# Fitting a helical minibinder to a Tistrella phage family protein

How can a small protein cover hydrophobic side chains while accommodating the charges beside them? That is the problem at this site on a phage family protein from Tistrella, where exposed leucines and a valine lie among aspartates, an arginine and a lysine.

Target sequence: MTSHPDGADQAPRVTAADVDAAIVSEHFFTLGDAVSGAAPDRRVTYPASLDRVTVCVLTLHNGWVVTGKSACVSPALFDSDLGRRLARKAAVDKIWPLLGYELACRQSGGNVAWNS

Starting binder, 66 residues: QSIIEYIAYLEEYIKSPELKEKYDKILDKIAKMLQSFLSEEEYKKFFKRMEKEFEKLKKEVEEENQ

Computed backbone of the complex, before any changes:
Amino acid sequence: MTSHPDGADQAPRVTAADVDAAIVSEHFFTLGDAVSGAAPDRRVTYPASLDRVTVCVLTLHNGWVVTGKSACVSPALFDSDLGRRLARKAAVDKIWPLLGYELACRQSGGNVAWNS
Amino acid sequence: QSIIEYIAYLEEYIKSPELKEKYDKILDKIAKMLQSFLSEEEYKKFFKRMEKEFEKLKKEVEEENQ
Repeated sequence: MTSHPDGADQAPRVTAADVDAAIVSEHFFTLGDAVSGAAPDRRVTYPASLDRVTVCVLTLHNGWVVTGKSACVSPALFDSDLGRRLARKAAVDKIWPLLGYELACRQSGGNVAWNS
Repeated sequence: QSIIEYIAYLEEYIKSPELKEKYDKILDKIAKMLQSFLSEEEYKKFFKRMEKEFEKLKKEVEEENQ
């Protein structure tokens, strides 16, 4: 899009582009994958429902990590692509307030304004 | 069109924050429903409603990108 007006904007806000730029990596797995991978000799059993819980891990440019998950109770309705997309959205939802807090810190100079 | 095909299209072509919010709300409904114990008939009706919502949103995206 075109350039932002110089110095006239007194109310900057977090944008979707800011969120996208904050993410440096994404990884996906099911809880079934996690339980199996954590078992030293792969002798663990686990409830089948864990194969229908998808986890997304997003790492931010400063190393902070957020996770999101999706769960499907019906084996017949489970779709791995849908699960990944829903899990990713849940993780992204956690990024927005983090960037909002960061912006507030920059704008406030580290000091709260009181109403007195 | 399948739910997955709608999602793939919308994730690629939505450009505005307003349409993104509508899309996110549809995904939230699906995520919540997948954790519900519903009959097969109730699931079918739900997904038909979501397909209609996705189709409406796809048309808004196409108009925006013309």

All structures and outcomes here come from a computational model, so they are plausible predictions that no experiment has checked.

Each step makes one or two swaps in the parent, the best design so far, and is judged against it. Swaps are always in the binder; residues numbered 69 and above belong to the target.

## Step 1

Problem: Ile4, in the binder's first helix, packs against target Asp79, Asp81 and Leu82, while Glu11 packs on Arg85 and forms a salt bridge with it. What does Ile4Arg/Glu11Ile do?

Solution: Predicted affinity is much lower, and the model finds no reliable pose. Arginine may cover Leu82 poorly despite the acids nearby, but the two swaps cannot be separated.

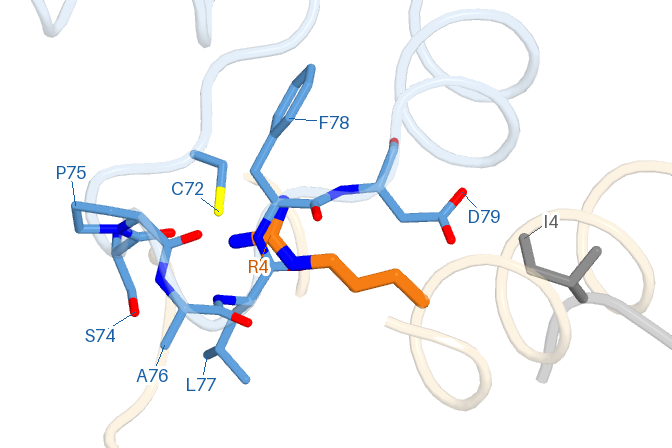
Ile4Arg laid onto the parent's pose near target Leu77 and Asp79, with the old side chain gray, the new one orange and target residues blue. Here and below, any dashes link polar atoms that lie close in one sampled model; only those that persist from model to model count as bonds in the text.

## Step 2

Problem: Ile7 rests on target Arg85, and Leu27, in the second helix, on Leu86 and Lys89. How does Ile7Val/Leu27Ile fare?

Solution: Predicted affinity falls sharply, leaving the placement uncertain. Both swaps stay hydrophobic, so shorter reach or altered branching may be responsible.

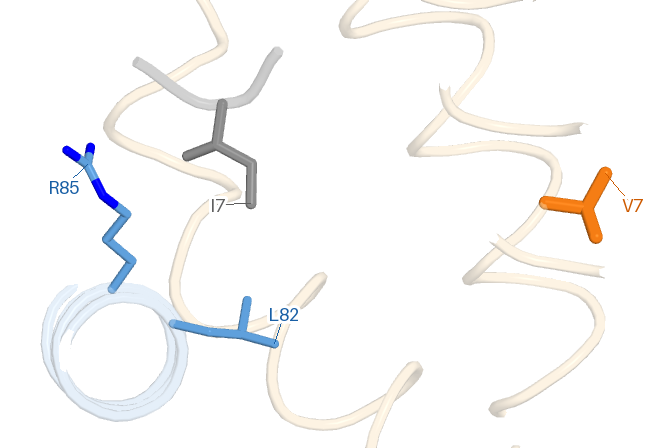
Ile7Val laid onto the parent's pose beside target Leu82 and Arg85.

## Step 3

Problem: Binder Asp24 and Leu27 both touch target Lys89, and Leu27 also meets Leu86. What follows from Asp24Tyr/Leu27Met?

Solution: The pair has lower predicted affinity. Tyr24 still meets Lys89, but Met27 keeps only Leu86. Thinner packing around the lysine, or removing an acid near it, could explain the loss.

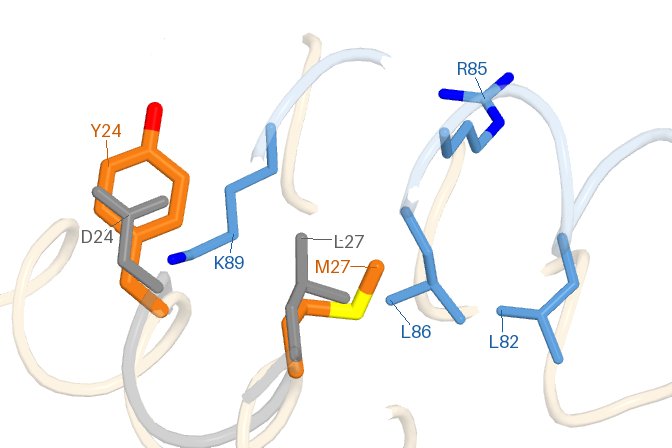
Asp24Tyr/Leu27Met with target Leu86 and Lys89.

## Step 4

Problem: Asp28 makes a salt bridge with target Lys89 but lies near the like-charged Asp93. Phe47, in the third helix, packs on Leu77. What about Asp28Tyr/Phe47Met?

Solution: Predicted affinity is far lower, with no dependable pose. Any relief from repulsion seems outweighed by losing the salt bridge, the aromatic packing, or both.

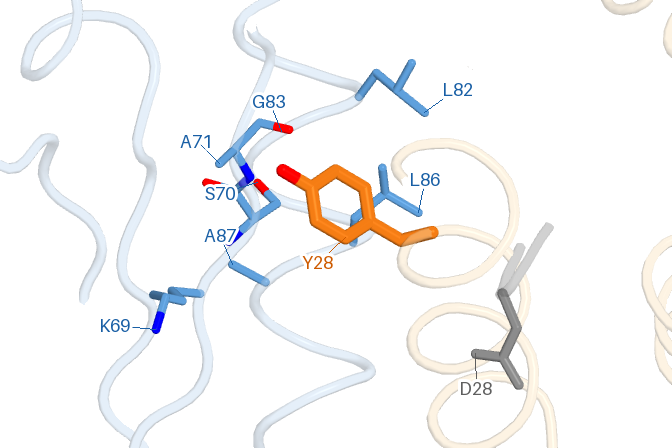
Asp28Tyr laid onto the parent's pose near target Lys69, Ala71 and Leu86.

## Step 5

Problem: Gln35, in the second helix, lies against Ala71 on a target strand. What does Gln35Glu change?

Solution: Predicted affinity is higher, and this variant becomes the parent. Glu35 keeps the Ala71 contact and adds none, so contacts do not explain the gain. With shape nearly unchanged, the negative charge is the likely cause.

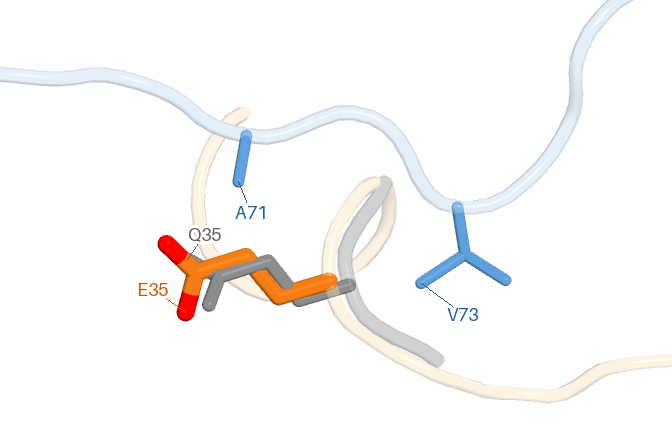
Gln35Glu beside target Ala71 and Val73.

## Step 6

Problem: Ile4 touches target Asp79, Asp81 and Leu82, and Asp24 touches Lys89. How does Ile4His/Asp24Tyr compare?

Solution: Here predicted affinity is lower. His4 packs on Asp79 and hydrogen-bonds to it, but leaves Asp81 and Leu82. Tyr24 meets Lys89 while binder Leu27 loses it. Position 27 also loses that contact in step 3, hinting that tyrosine competes for the lysine.

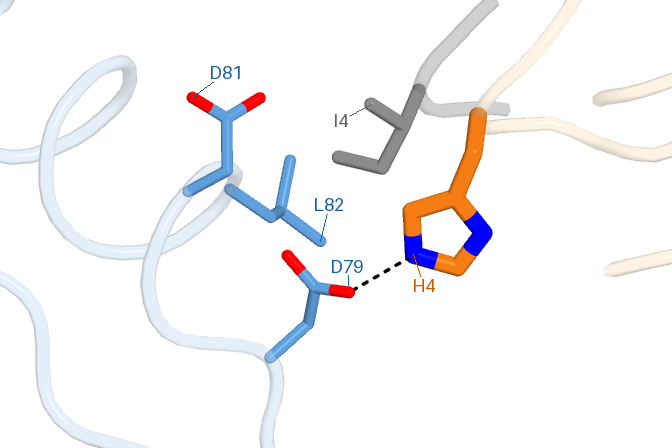
Ile4His with target Asp79, Asp81 and Leu82.

## Step 7

Problem: Glu35 sits against target Ala71. What is the effect of Glu35Pro?

Solution: A large drop in predicted affinity. Pro35 only grazes Ala71 and Val73. Proline removes the charge and lacks a backbone NH, so it probably also distorts the helix.

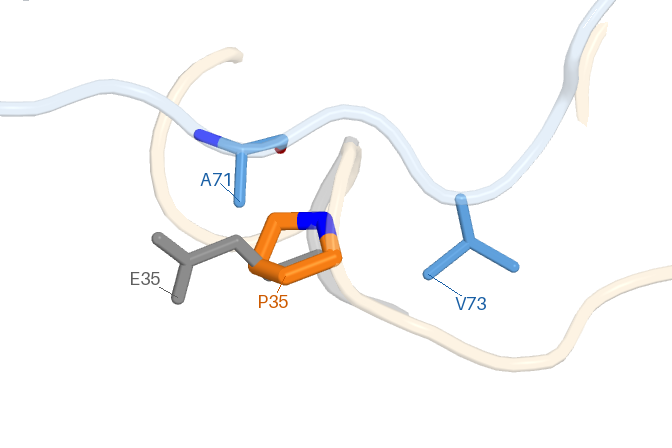
Glu35Pro near target Ala71 and Val73.

## Step 8

Problem: Ile7 contacts target Arg85. Leu34 packs on Cys72, and its backbone hydrogen-bonds to that of Val73. What comes of Ile7Phe/Leu34Met?

Solution: Predicted affinity is much lower, and the binder has no clear placement. A rigid ring may crowd position 7, or methionine may fit position 34 less snugly.

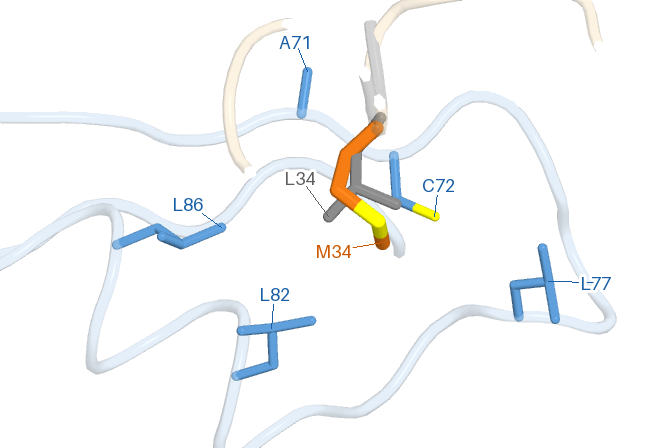
Leu34Met among target Cys72, Leu77, Leu82 and Leu86.

## Step 9

Problem: With Glu35 resting on target Ala71, how does Glu35Met perform?

Solution: Its predicted affinity is lower. Met35 still reaches Ala71, although binder Tyr43 loses a contact with Ser74. Like step 5, this suggests that charge matters here beyond simple packing.

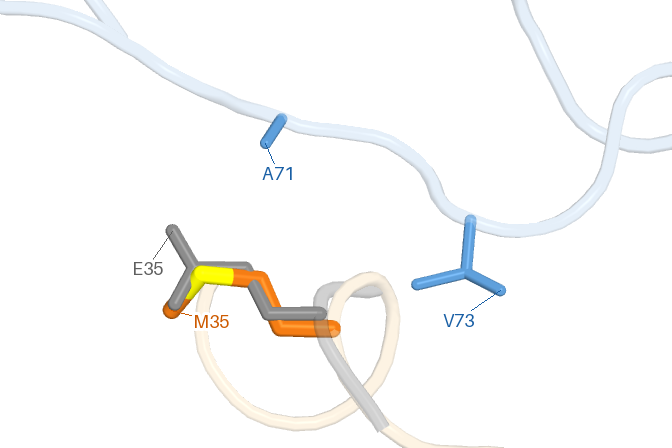
Glu35Met beside target Ala71 and Val73.

## Step 10

Problem: Ile4 lies on target Asp79, Asp81 and Leu82, and Glu35 on Ala71. What happens with Ile4Val/Glu35Trp?

Solution: Predicted affinity plunges, and no convincing pose emerges. Valine shortens one contact residue while tryptophan replaces an acid with a bulky ring; either could be costly.

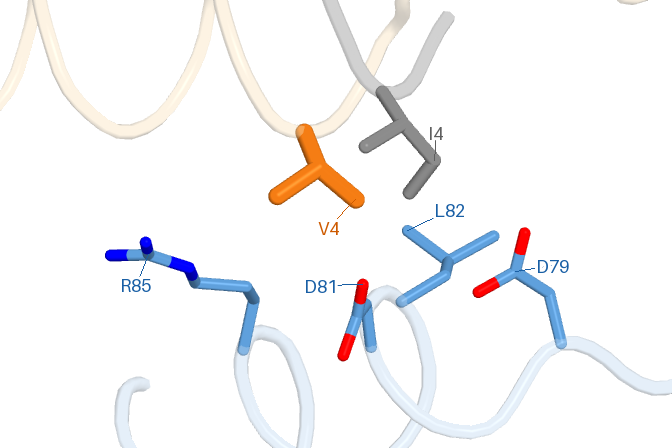
Ile4Val with target Asp79, Asp81, Leu82 and Arg85.

## Step 11

Problem: In the third helix, Glu40 has no consistent target contact, while Tyr43 packs on Ser74 and Leu77. What does Glu40Asp/Tyr43Lys do?

Solution: The pair gives higher predicted affinity and is carried forward. Asp40 hydrogen-bonds to Ser74, and Lys43 packs on Leu77. Binder Lys44 now reaches Leu77 too, and Phe47 moves from Leu77 to Leu82. The helix seems to settle into a better fit, though neither swap alone can be credited.

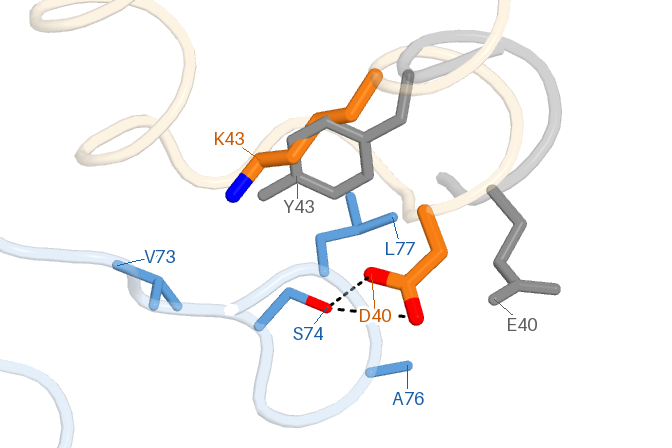
Glu40Asp/Tyr43Lys with target Ser74 and Leu77.

## Step 12

Problem: Ile4 meets target Asp79, Asp81 and Leu82, and Phe47 now shares Leu82. How does Ile4Thr/Phe47Leu fare?

Solution: Predicted affinity is far lower, without a trustworthy pose. Both replacements are smaller and threonine is polar, so Leu82 may be left poorly covered.

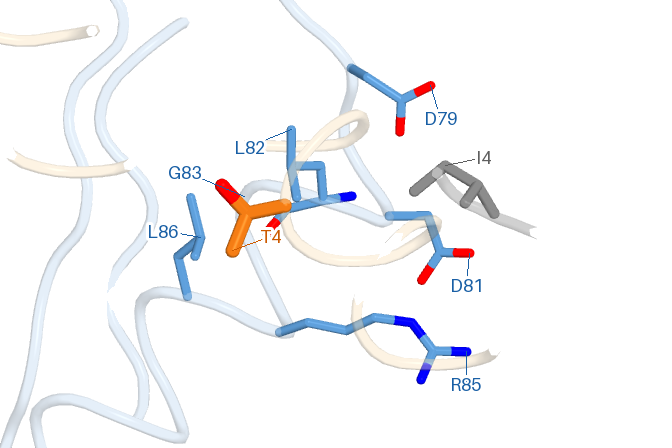
Ile4Thr laid onto the parent's pose near target Asp79, Asp81 and Leu82.

## Step 13

Problem: Lys43 packs against target Leu77. What results from Lys43Met?

Solution: Lower predicted affinity. Met43 holds Leu77, but binder Lys44 loses that contact and Phe47 loses Leu82. Lysine apparently helps position the helix in a way that a hydrophobic chain alone does not.

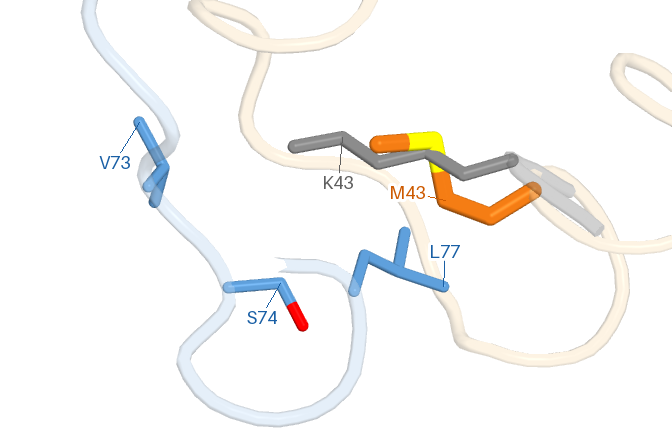
Lys43Met beside target Ser74 and Leu77.

## Step 14

Problem: Glu11 forms a salt bridge with target Arg85, and Phe37, in a binder loop, packs on Val73. What about Glu11Tyr/Phe37Met?

Solution: Predicted affinity is about the same, and the parent stays. Tyr11 just brushes Arg85 and Arg88, and Met37 scarcely reaches Val73. Neither original contact appears essential, unless the swaps offset each other.

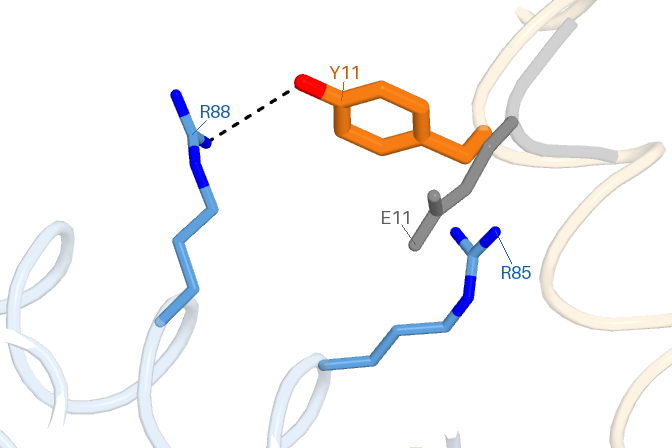
Glu11Tyr near target Arg85 and Arg88.

## Step 15

Problem: Leu34 packs on target Cys72 and shares a backbone hydrogen bond with Val73. What does Leu34Ser do?

Solution: Predicted affinity drops steeply, and the pose becomes uncertain. Serine has the same backbone groups, so leucine's hydrophobic bulk probably holds this segment in place.

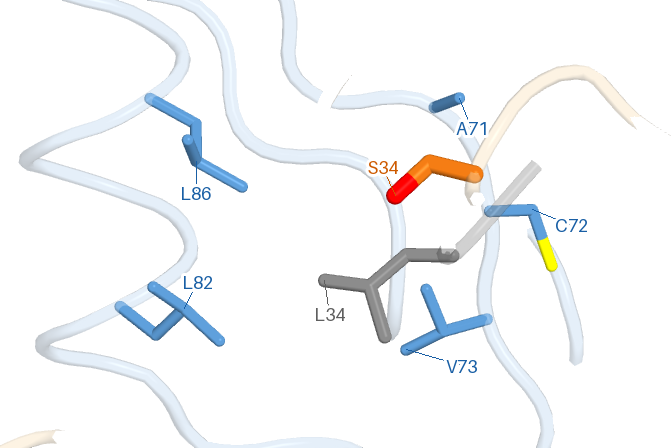
Leu34Ser among target Cys72, Val73, Leu82 and Leu86.

## Step 16

Problem: Ile7 rests on target Arg85, and Lys44 on Leu77. How does Ile7Met/Lys44Arg compare?

Solution: Predicted affinity is higher, making this the new parent. Met7 reaches Leu82 as well as Arg85, while Arg44 keeps Leu77. Methionine's flexible length may offer a fit that valine and phenylalanine cannot, but arginine may contribute too.

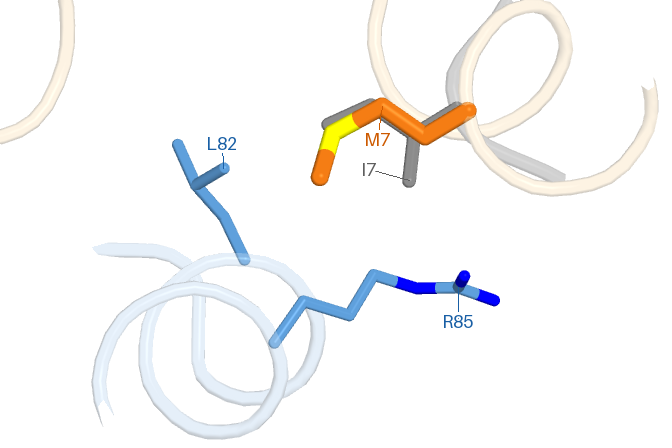
Ile7Met with target Leu82 and Arg85.

## Step 17

Problem: Ile4 now packs on target Asp81 and Leu82, while Glu55, in the third helix, makes no lasting target contact. What follows from Ile4Thr/Glu55Ala?

Solution: Predicted affinity is much lower, and the model cannot place the binder reliably. Since Ile4Thr also appears in step 12, it is the likelier cause, although Glu55 could support the binder's fold.

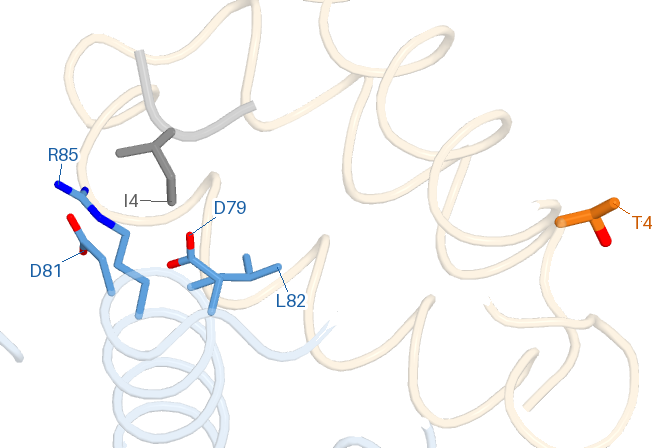
Ile4Thr laid onto the parent's pose beside target Asp81, Leu82 and Arg85.

## Step 18

Problem: Leu27 touches target Leu86 and Lys89, and Glu35 touches Ala71. What is the effect of Leu27Glu/Glu35Phe?

Solution: The variant's predicted affinity is far lower. All these contacts persist, so chemistry may be the cause: a carboxylate now lies against hydrophobic Leu86, and position 35 has lost its charge.

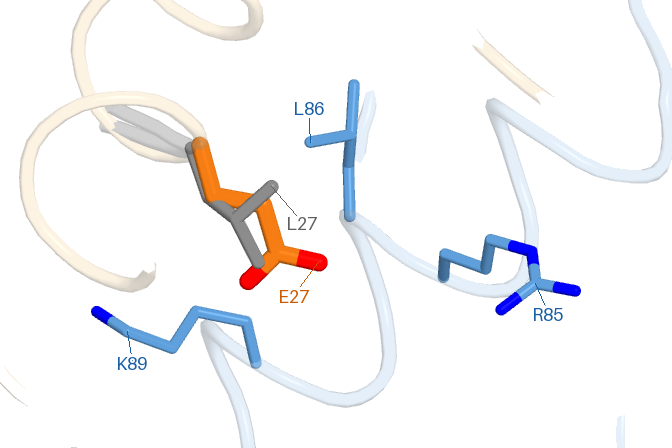
Leu27Glu with target Arg85, Leu86 and Lys89.

## Step 19

Problem: Leu27 packs on target Leu86 and Lys89, and Asp40 hydrogen-bonds to Ser74. What comes of Leu27Phe/Asp40Glu?

Solution: Predicted affinity is much lower, with no settled pose. Phenylalanine may be too bulky, or the longer glutamate may miss Ser74.

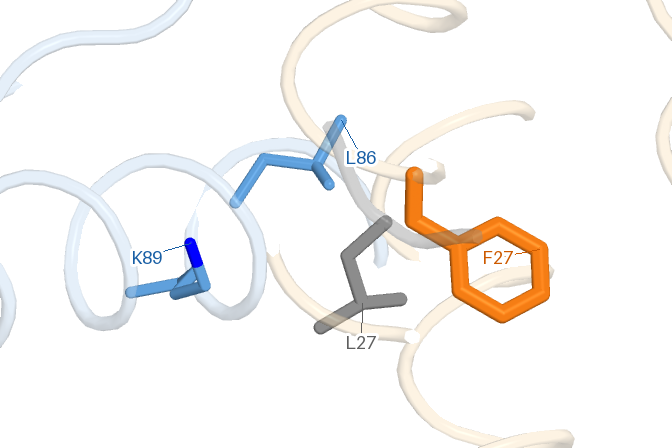
Leu27Phe laid onto the parent's pose beside target Leu86 and Lys89.

## What this target wants

The best design comes from step 16 and carries Ile7Met/Gln35Glu/Glu40Asp/Tyr43Lys/Lys44Arg. Its predicted affinity is much higher than the starting binder's, and its interface is modelled with confidence.

Final binder: QSIIEYMAYLEEYIKSPELKEKYDKILDKIAKMLESFLSDEEKRKFFKRMEKEFEKLKKEVEEENQ

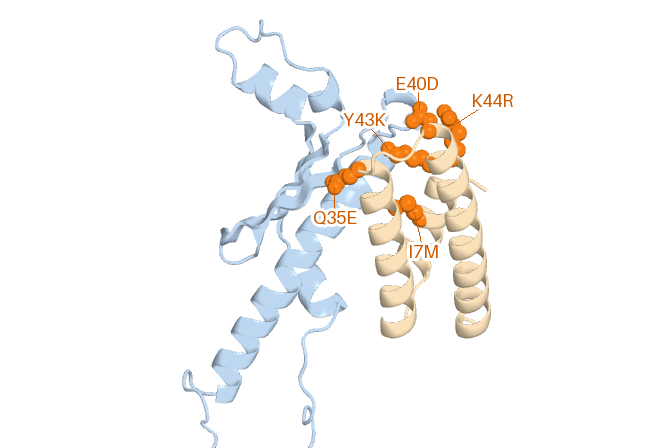
The final complex, with the target pale blue, the binder pale orange and side chains that differ from the start as orange spheres.

The predictions favor well-fitted hydrophobic side chains at the center: binder Ile4, Met7, Leu34 and Phe47 around target Leu82, with Leu34 also on Cys72 and Leu27 across Leu86 and Lys89.

Around these, they favor charged residues: binder Glu35 by target Ala71, Asp40 hydrogen-bonded to Ser74, long basic chains at 43 and 44 over Leu77, and Asp24 and Asp28 near Lys89. Binder positions 11 and 37 look more tolerant.

They disfavor serine at binder position 34, proline or methionine at 35, and methionine at 43. Smaller or polar residues at 4 and replacements for Leu27 or Phe47 also look best avoided, though that evidence comes only from paired swaps.